Engineer: The target is a response regulator receiver from Pseudodesulfovibrio, possibly one domain of a larger protein: MKILLVDDEVELVSAMAERLQLRGYDADWTDSGDDALVMARTCSYDLAVLDIRMPKISGLELKRRLFELCPSMKFIFLSGQGSESDFKEGCAGGVCYLIKPIRIEDLVARIEEDATHGGDQ

The starting design is a 66-residue minibinder: SMDYRALARRLFEEYGLTVSEEEIDRIALDLRDLAEIPVAAGNPPPSEEFLAEEFAFMIEDIRAQQ

Structure prediction before any mutation:
Amino acid sequence: MKILLVDDEVELVSAMAERLQLRGYDADWTDSGDDALVMARTCSYDLAVLDIRMPKISGLELKRRLFELCPSMKFIFLSGQGSESDFKEGCAGGVCYLIKPIRIEDLVARIEEDATHGGDQ
Amino acid sequence: SMDYRALARRLFEEYGLTVSEEEIDRIALDLRDLAEIPVAAGNPPPSEEFLAEEFAFMIEDIRAQQ
């Protein structure tokens, strides 16, 4: 399983990718929606982890474009605090929702919940 | 779907911003998806207050250019 992380906060997204890589995941990252679309052109990513609040191209718009490119892709959205404090984290229909700040353990749990586990077969 | 375009128009009007139909369409799609993501994760639909708070962020680039 190959993962793409997209967040305009470079230090945050690179650290999340590094933590996943240390745990044996194949993870790439970028700080730009435009770069994400270039990187995903071959549909090599199974899962995208997208920050909702990004300049120029929101994570919501990016998901719509990535889904058109790669209809089998699954998504985890990262949301800021504030008004979403009433929402539970969860997954449905290949879309997961996590509340920042993100613990790596929670991200891993969502990756394993939504992802195909057939890589060891 | 027409509700999110109407919501976007009302919110832009409240901010005193004049924007293109293309910008209204883009923001309306973001508002729609933002309302639907919590539901997909098993939550009730978000409040209009939540959508309005996210709208303020969505328009930061537009406001910076005016």

Where do they meet?

Analyst: The binder's second helix lies along target Leu60, Arg64, Phe77, Phe87 and Tyr97. The following loop reaches target Phe87 and Lys88, and the third helix meets target Arg53, Lys56 and Ser83. All structures here, and all verdicts on whether binding rises, falls or holds, are computed rather than measured.

Engineer: What happens in the first round, with M2I, P38F and F57K?

Analyst: Predicted binding is essentially unchanged, so the starting design stays. Binder Phe38 adds target Tyr97 to proline's contact with Phe87, Lys57 rests against target Arg53 as phenylalanine does, and position 2 makes no lasting contact. The binder's salt bridge to Arg53 passes from Glu54 to Asp61, and some packing disappears elsewhere. Gains and losses may cancel.

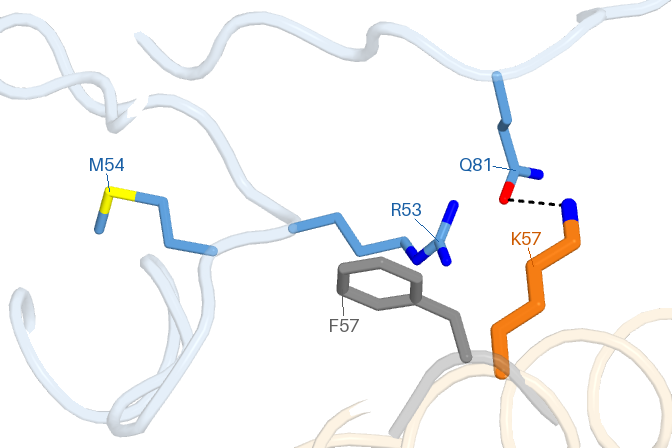
F57K beside target Arg53, Met54 and Gln81, with the old side chain gray, the new one orange and target residues blue. In every panel, a dashed line is a polar contact in that particular model; the text follows the consensus of the predictions, so the two can differ.

Engineer: What about L34Y?

Analyst: It ranks worse. Binder Leu34 packs against target Leu60, whereas the tyrosine variant cannot be placed reliably. A larger ring with a polar tip may fit poorly against that aliphatic side chain.

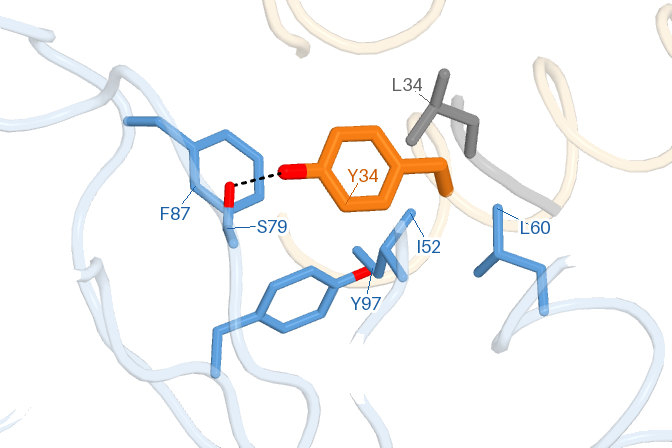
L34Y with target Ile52, Leu60, Ser79, Phe87 and Tyr97.

Engineer: Binder Arg32 sits near target Arg64, a like charge. How does R32I fare?

Analyst: The predicted effect is negative, and the complex becomes uncertain. Removing a repulsion would ordinarily help, so the contacts don't explain this. Perhaps the branched isoleucine suits the binder's helix less well.

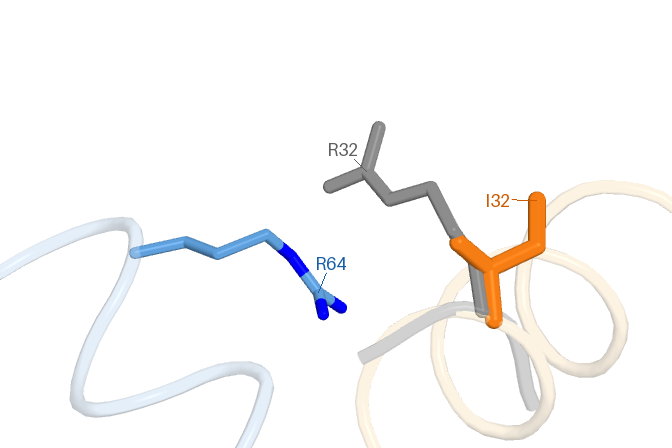
R32I near target Arg64.

Engineer: And L29Y?

Analyst: That is predicted to diminish binding. Binder Leu29 lies against target Arg64 and hydrogen bonds to it through the backbone. With tyrosine, no dependable arrangement emerges, possibly because the ring is too bulky there.

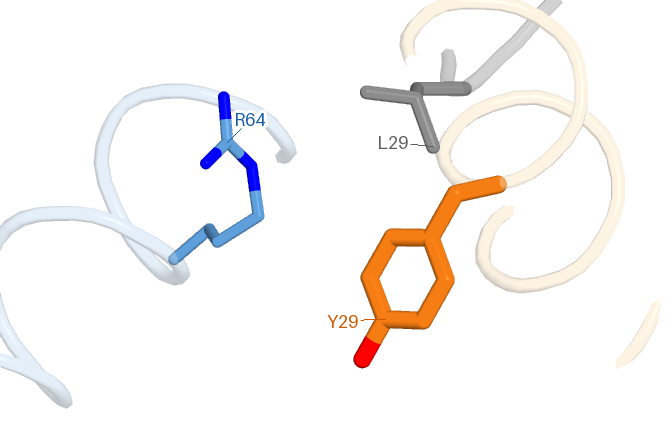
L29Y beside target Arg64.

Engineer: What does E54D do?

Analyst: It gives a predicted loss. Binder Glu54 forms a salt bridge with target Arg53. Aspartate keeps the charge but is shorter and less favorable in a helix. Either could matter, though the variant's placement is too uncertain to tell.

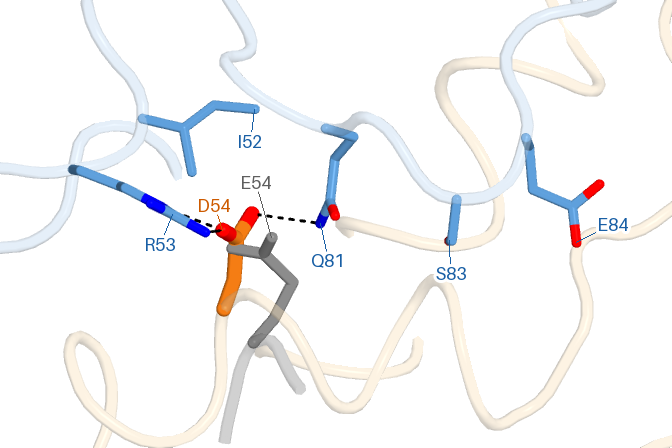
E54D with target Ile52, Arg53, Gln81, Ser83 and Glu84.

Engineer: Suppose P38F is made alone.

Analyst: It ranks better and becomes the best design so far. Where proline touches only target Phe87, binder Phe38 also reaches Glu84 and Tyr97, although binder Asp33 and Leu34 stop packing on target Leu60. The gain plausibly comes from covering more of the aromatic patch and removing a proline from a helix. The first round's other substitutions apparently mask it.

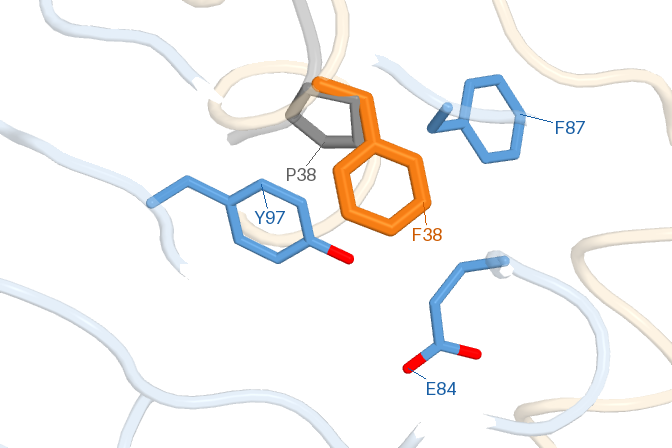
P38F with target Glu84, Phe87 and Tyr97.

Engineer: On that design, how does E54H do?

Analyst: It ranks about the same and is not kept. Histidine gives up the salt bridge to target Arg53 and only grazes its neighbors, but it also ends a like-charge encounter with target Glu84. Binder Phe57 and Met58 pick up packing, while Leu29 loses some. The bridge seems replaceable, so aspartate's problem is probably more than a missing ion pair.

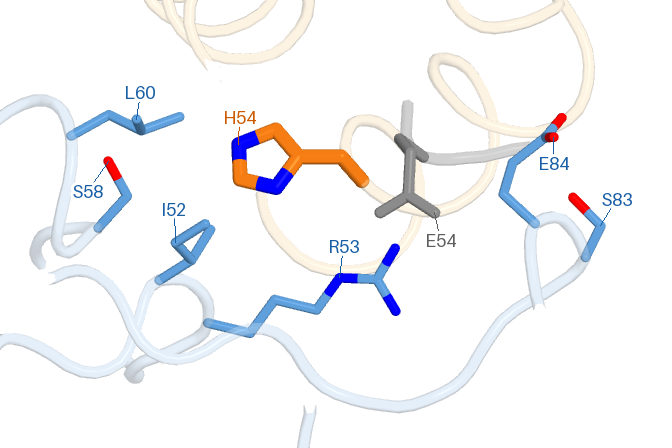
E54H with target Ile52, Arg53, Ser58, Leu60, Ser83 and Glu84.

Engineer: What about N43I, in the binder's loop?

Analyst: The predicted effect is neutral, and Asn43 stays. Asparagine packs against target Phe87 and Lys88 and hydrogen bonds to the Lys88 backbone. Isoleucine cannot make that bond and leans on Lys88 and Tyr97 as the binder shifts. New packing at target Leu60, Arg64 and Val95 seems to offset contacts lost at Phe87 and Ser83.

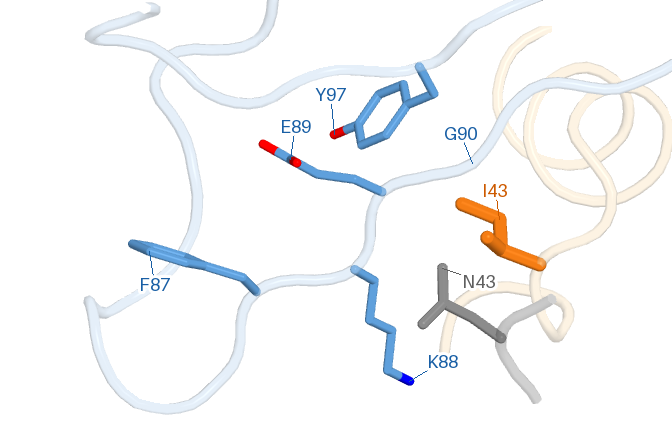
N43I with target Phe87, Lys88, Glu89, Gly90 and Tyr97.

Engineer: What comes of F50E, E53Q and D61F together?

Analyst: A large predicted loss, with no trustworthy complex. Beforehand, binder Phe50 packs against target Glu84 and Phe87, Glu53 hydrogen bonds to target Ser83, and Asp61 bonds to the target's Lys56 backbone. Glu50 could put like charges together, and Phe61 has no side-chain hydrogen bond to offer, but the blame cannot be assigned.

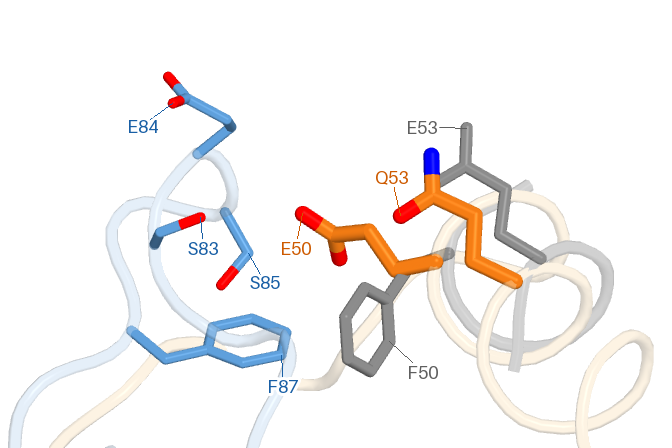
F50E and E53Q with target Ser83, Glu84, Ser85 and Phe87.

Engineer: Back at binder position 38, what does F38M do?

Analyst: It is predicted to boost binding greatly, making this the best design so far. Methionine keeps target Phe87 and Tyr97 but leaves Glu84. Binder Ala41 now reaches Tyr97 too, while Glu53 loses its hydrogen bond to target Ser83. A flexible hydrophobic chain may settle against the aromatic rings more easily than another rigid ring, letting the helix sit closer.

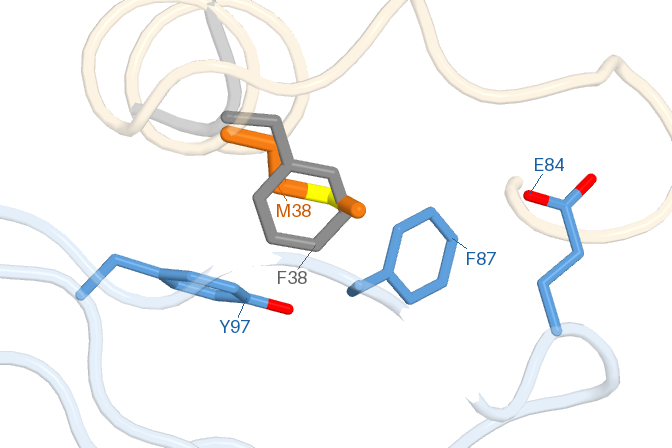
F38M with target Glu84, Phe87 and Tyr97.

Engineer: And M38I with A40G and R63K?

Analyst: That is a predicted gain, and all three carry into the best design so far. Binder Ile38 keeps methionine's partners, target Phe87 and Tyr97. Gly40 brushes target Cys91 as well as Ala92, position 63 has no steady partner, and binder Arg26 comes away from target Glu61. These contacts hardly explain the gain, and no single substitution can claim it.

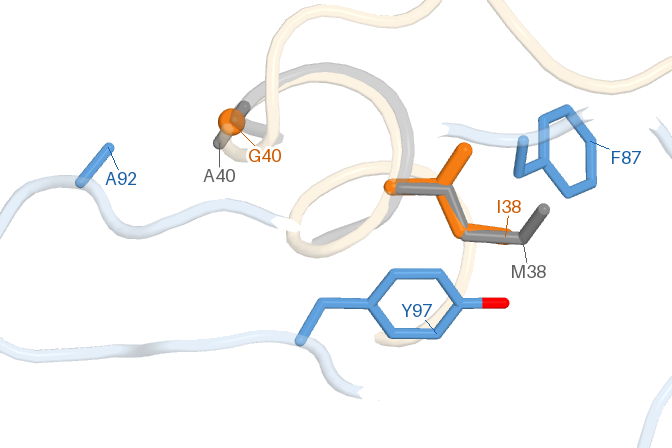
M38I and A40G with target Phe87, Ala92 and Tyr97.

Engineer: How does A56P fare in the binder's third helix?

Analyst: Predicted binding holds steady, and it is not adopted. Neither residue has a lasting contact with the target. Binder Arg26 returns to target Glu61, while binder Asp61 loses its bond to the target's Lys56 backbone. Proline often distorts helices, but no net penalty appears here.

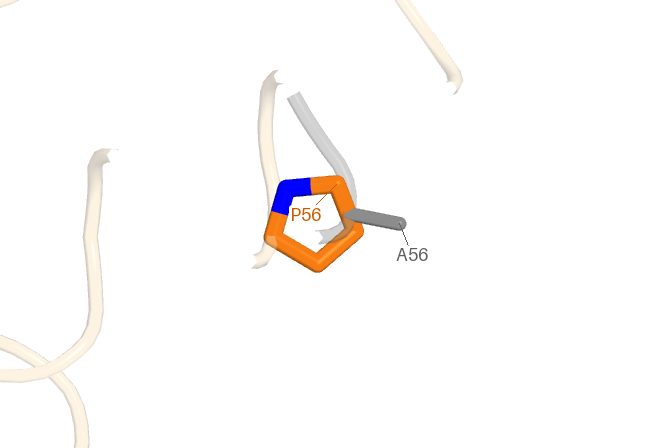
A56P, with no target residue close enough to draw.

Engineer: What about the charge reversal E13K?

Analyst: The ranking barely moves, so Glu13 stays. This position in the binder's first helix is off the interface with either charge. Binder Arg26 gains packing and a salt bridge with target Glu61, without evident benefit.

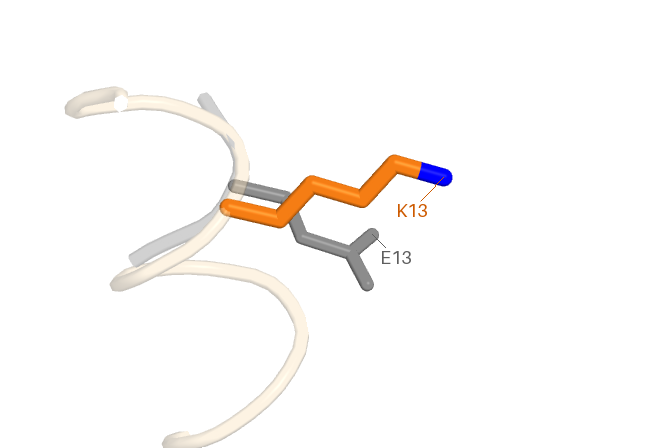
E13K, with no target residue near enough to show.

Engineer: And L29E, next to target Arg64?

Analyst: It makes a poorer predicted binder. Glutamate keeps the packing against Arg64 and adds a salt bridge, and binder Arg26 pairs with target Glu61, so the contacts alone don't account for the loss. Binder Asp30 and Asp33 already engage Arg64, and another acid may crowd them. Given the tyrosine result, a medium-sized nonpolar residue seems to suit this spot.

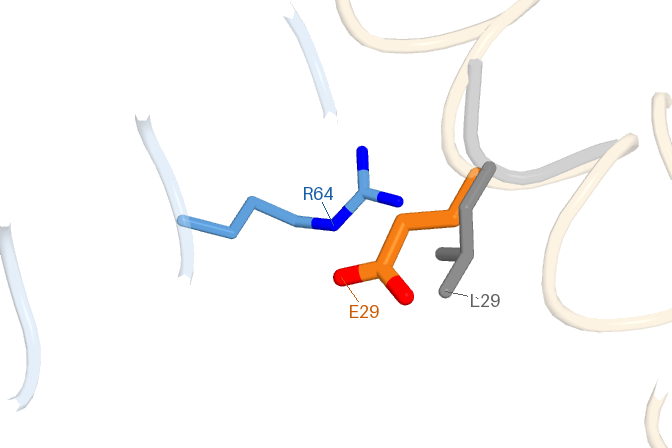
L29E beside target Arg64.

Engineer: What happens with D30H, A41L and N43F?

Analyst: The variant ranks far worse and has no reliable placement. Binder Asp30 normally hydrogen bonds to target Ser58, packs against Leu60 and pairs with Arg64, and histidine removes its charge. Binder Ala41 sits against target Gly90 and Tyr97, where leucine may lack room, and Phe43 cannot make asparagine's bond to target Lys88. Any of these could contribute.

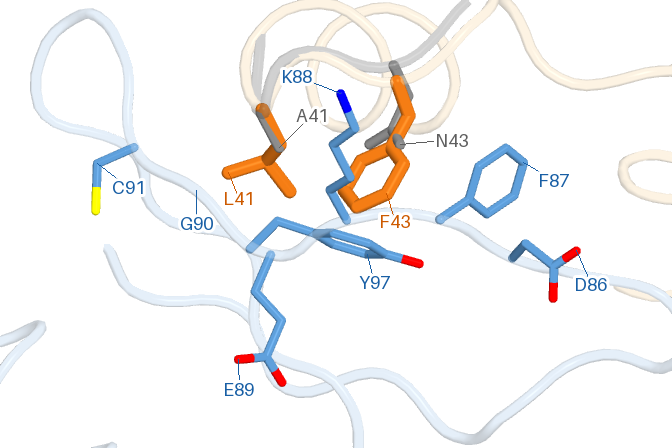
A41L and N43F, laid onto the earlier design's pose, with target Asp86 through Cys91 and Tyr97.

Engineer: How about D30E, G42F and N43Q?

Analyst: The predicted effect is strongly negative, again leaving the complex unresolved. Binder positions 30 and 43 keep their chemistry but lengthen, which could misalign their bonds to target Ser58, Arg64 and Lys88. Binder Gly42 only skims Lys88, but may allow a loop shape that phenylalanine resists. The effects cannot be separated.

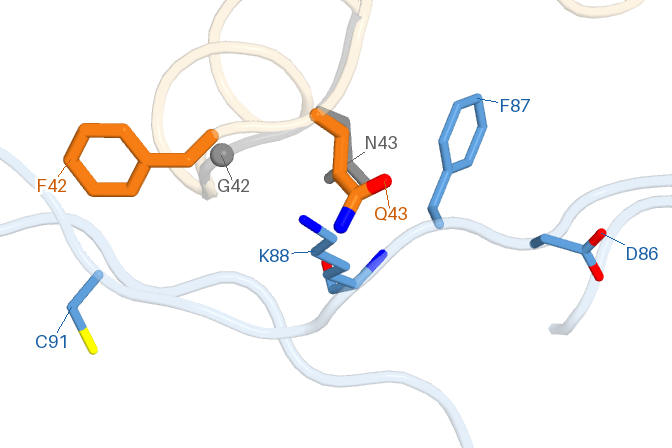
N43Q and G42F, laid onto the earlier design's pose, with target Asp86, Phe87, Lys88 and Cys91.

Engineer: What does F57G do?

Analyst: It is predicted to diminish binding. Binder Phe57 lies against target Arg53, which glycine scarcely reaches. Binder Glu54 also loses its salt bridge to Arg53, and Asp61 its bond to target Lys56. The side chain probably supports this part of the interface, and glycine may loosen the helix too.

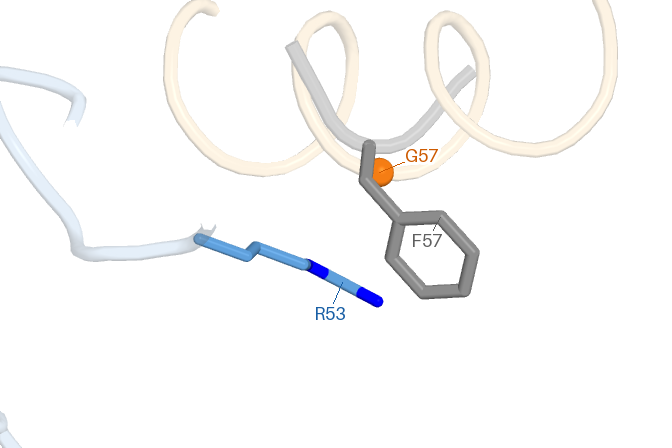
F57G beside target Arg53.

Engineer: And N43Q with E53K and F57I?

Analyst: The result is a much poorer predicted binder. Binder Gln43 keeps asparagine's contacts and Ile57 still meets target Arg53, but Lys53 loses glutamate's hydrogen bonds to target Ser83. Binder Ile38 and Ala41 also leave target Tyr97, and Leu34 leaves Leu60. The charge reversal is a plausible cause, though it is not tested alone.

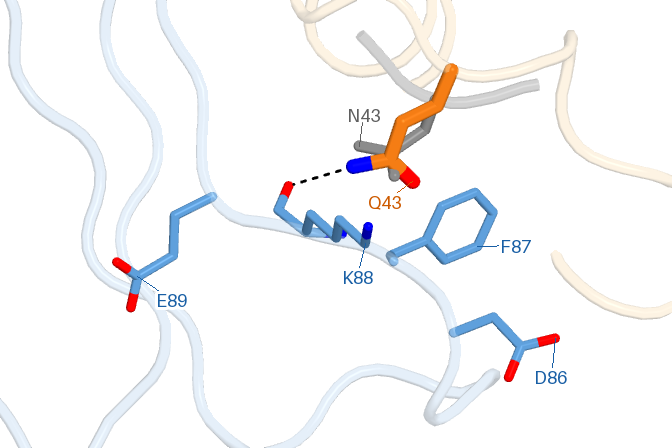
N43Q with target Asp86, Phe87, Lys88 and Glu89.

Engineer: Which design is best overall?

Analyst: The one from round eleven, which differs from the start by P38I, A40G and R63K. It ranks far better than the start, and its interface is predicted with confidence: SMDYRALARRLFEEYGLTVSEEEIDRIALDLRDLAEIIVGAGNPPPSEEFLAEEFAFMIEDIKAQQ

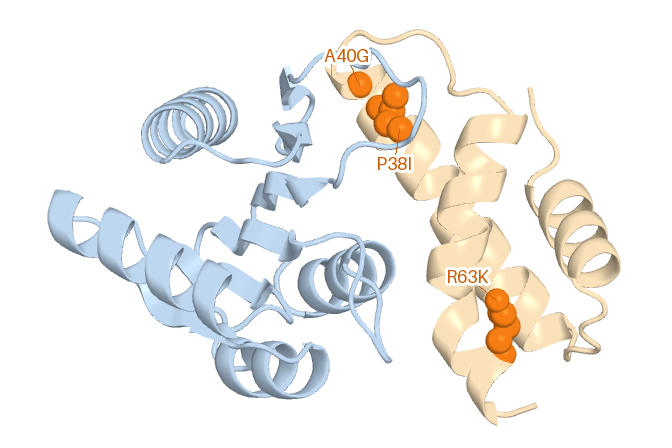
The final complex, with the target pale blue, the binder pale orange and side chains that differ from the start as orange spheres.

Engineer: So what does this target want from a binder?

Analyst: The predictions favor hydrophobic cover for target Phe87 and Tyr97. Binder position 38 is the clearest lever: methionine beats phenylalanine, which beats proline, and isoleucine serves in the best combination. Binder Ile37, Ala41, Pro46 and Phe50 complete that surface. Leucine is preferred at binder positions 29 and 34, against target Arg64 and Leu60.

Around this, the favored design has binder Asp30 and Asp33 pairing with target Arg64, Asn43 and Asp61 bonding to the target's backbone, Glu53 bonding to target Ser83, and Glu54 and Phe57 meeting target Arg53. Histidine at 54 and isoleucine at 43 are tolerated, without predicted gain.

The predictions argue against tyrosine at binder positions 29 or 34, glutamate at 29, isoleucine at 32, aspartate at 54 and glycine at 57. They also disfavor the combinations that replace Asp30 or Glu53 along with other interface residues, and an extra salt bridge is no guarantee of a better predicted binder.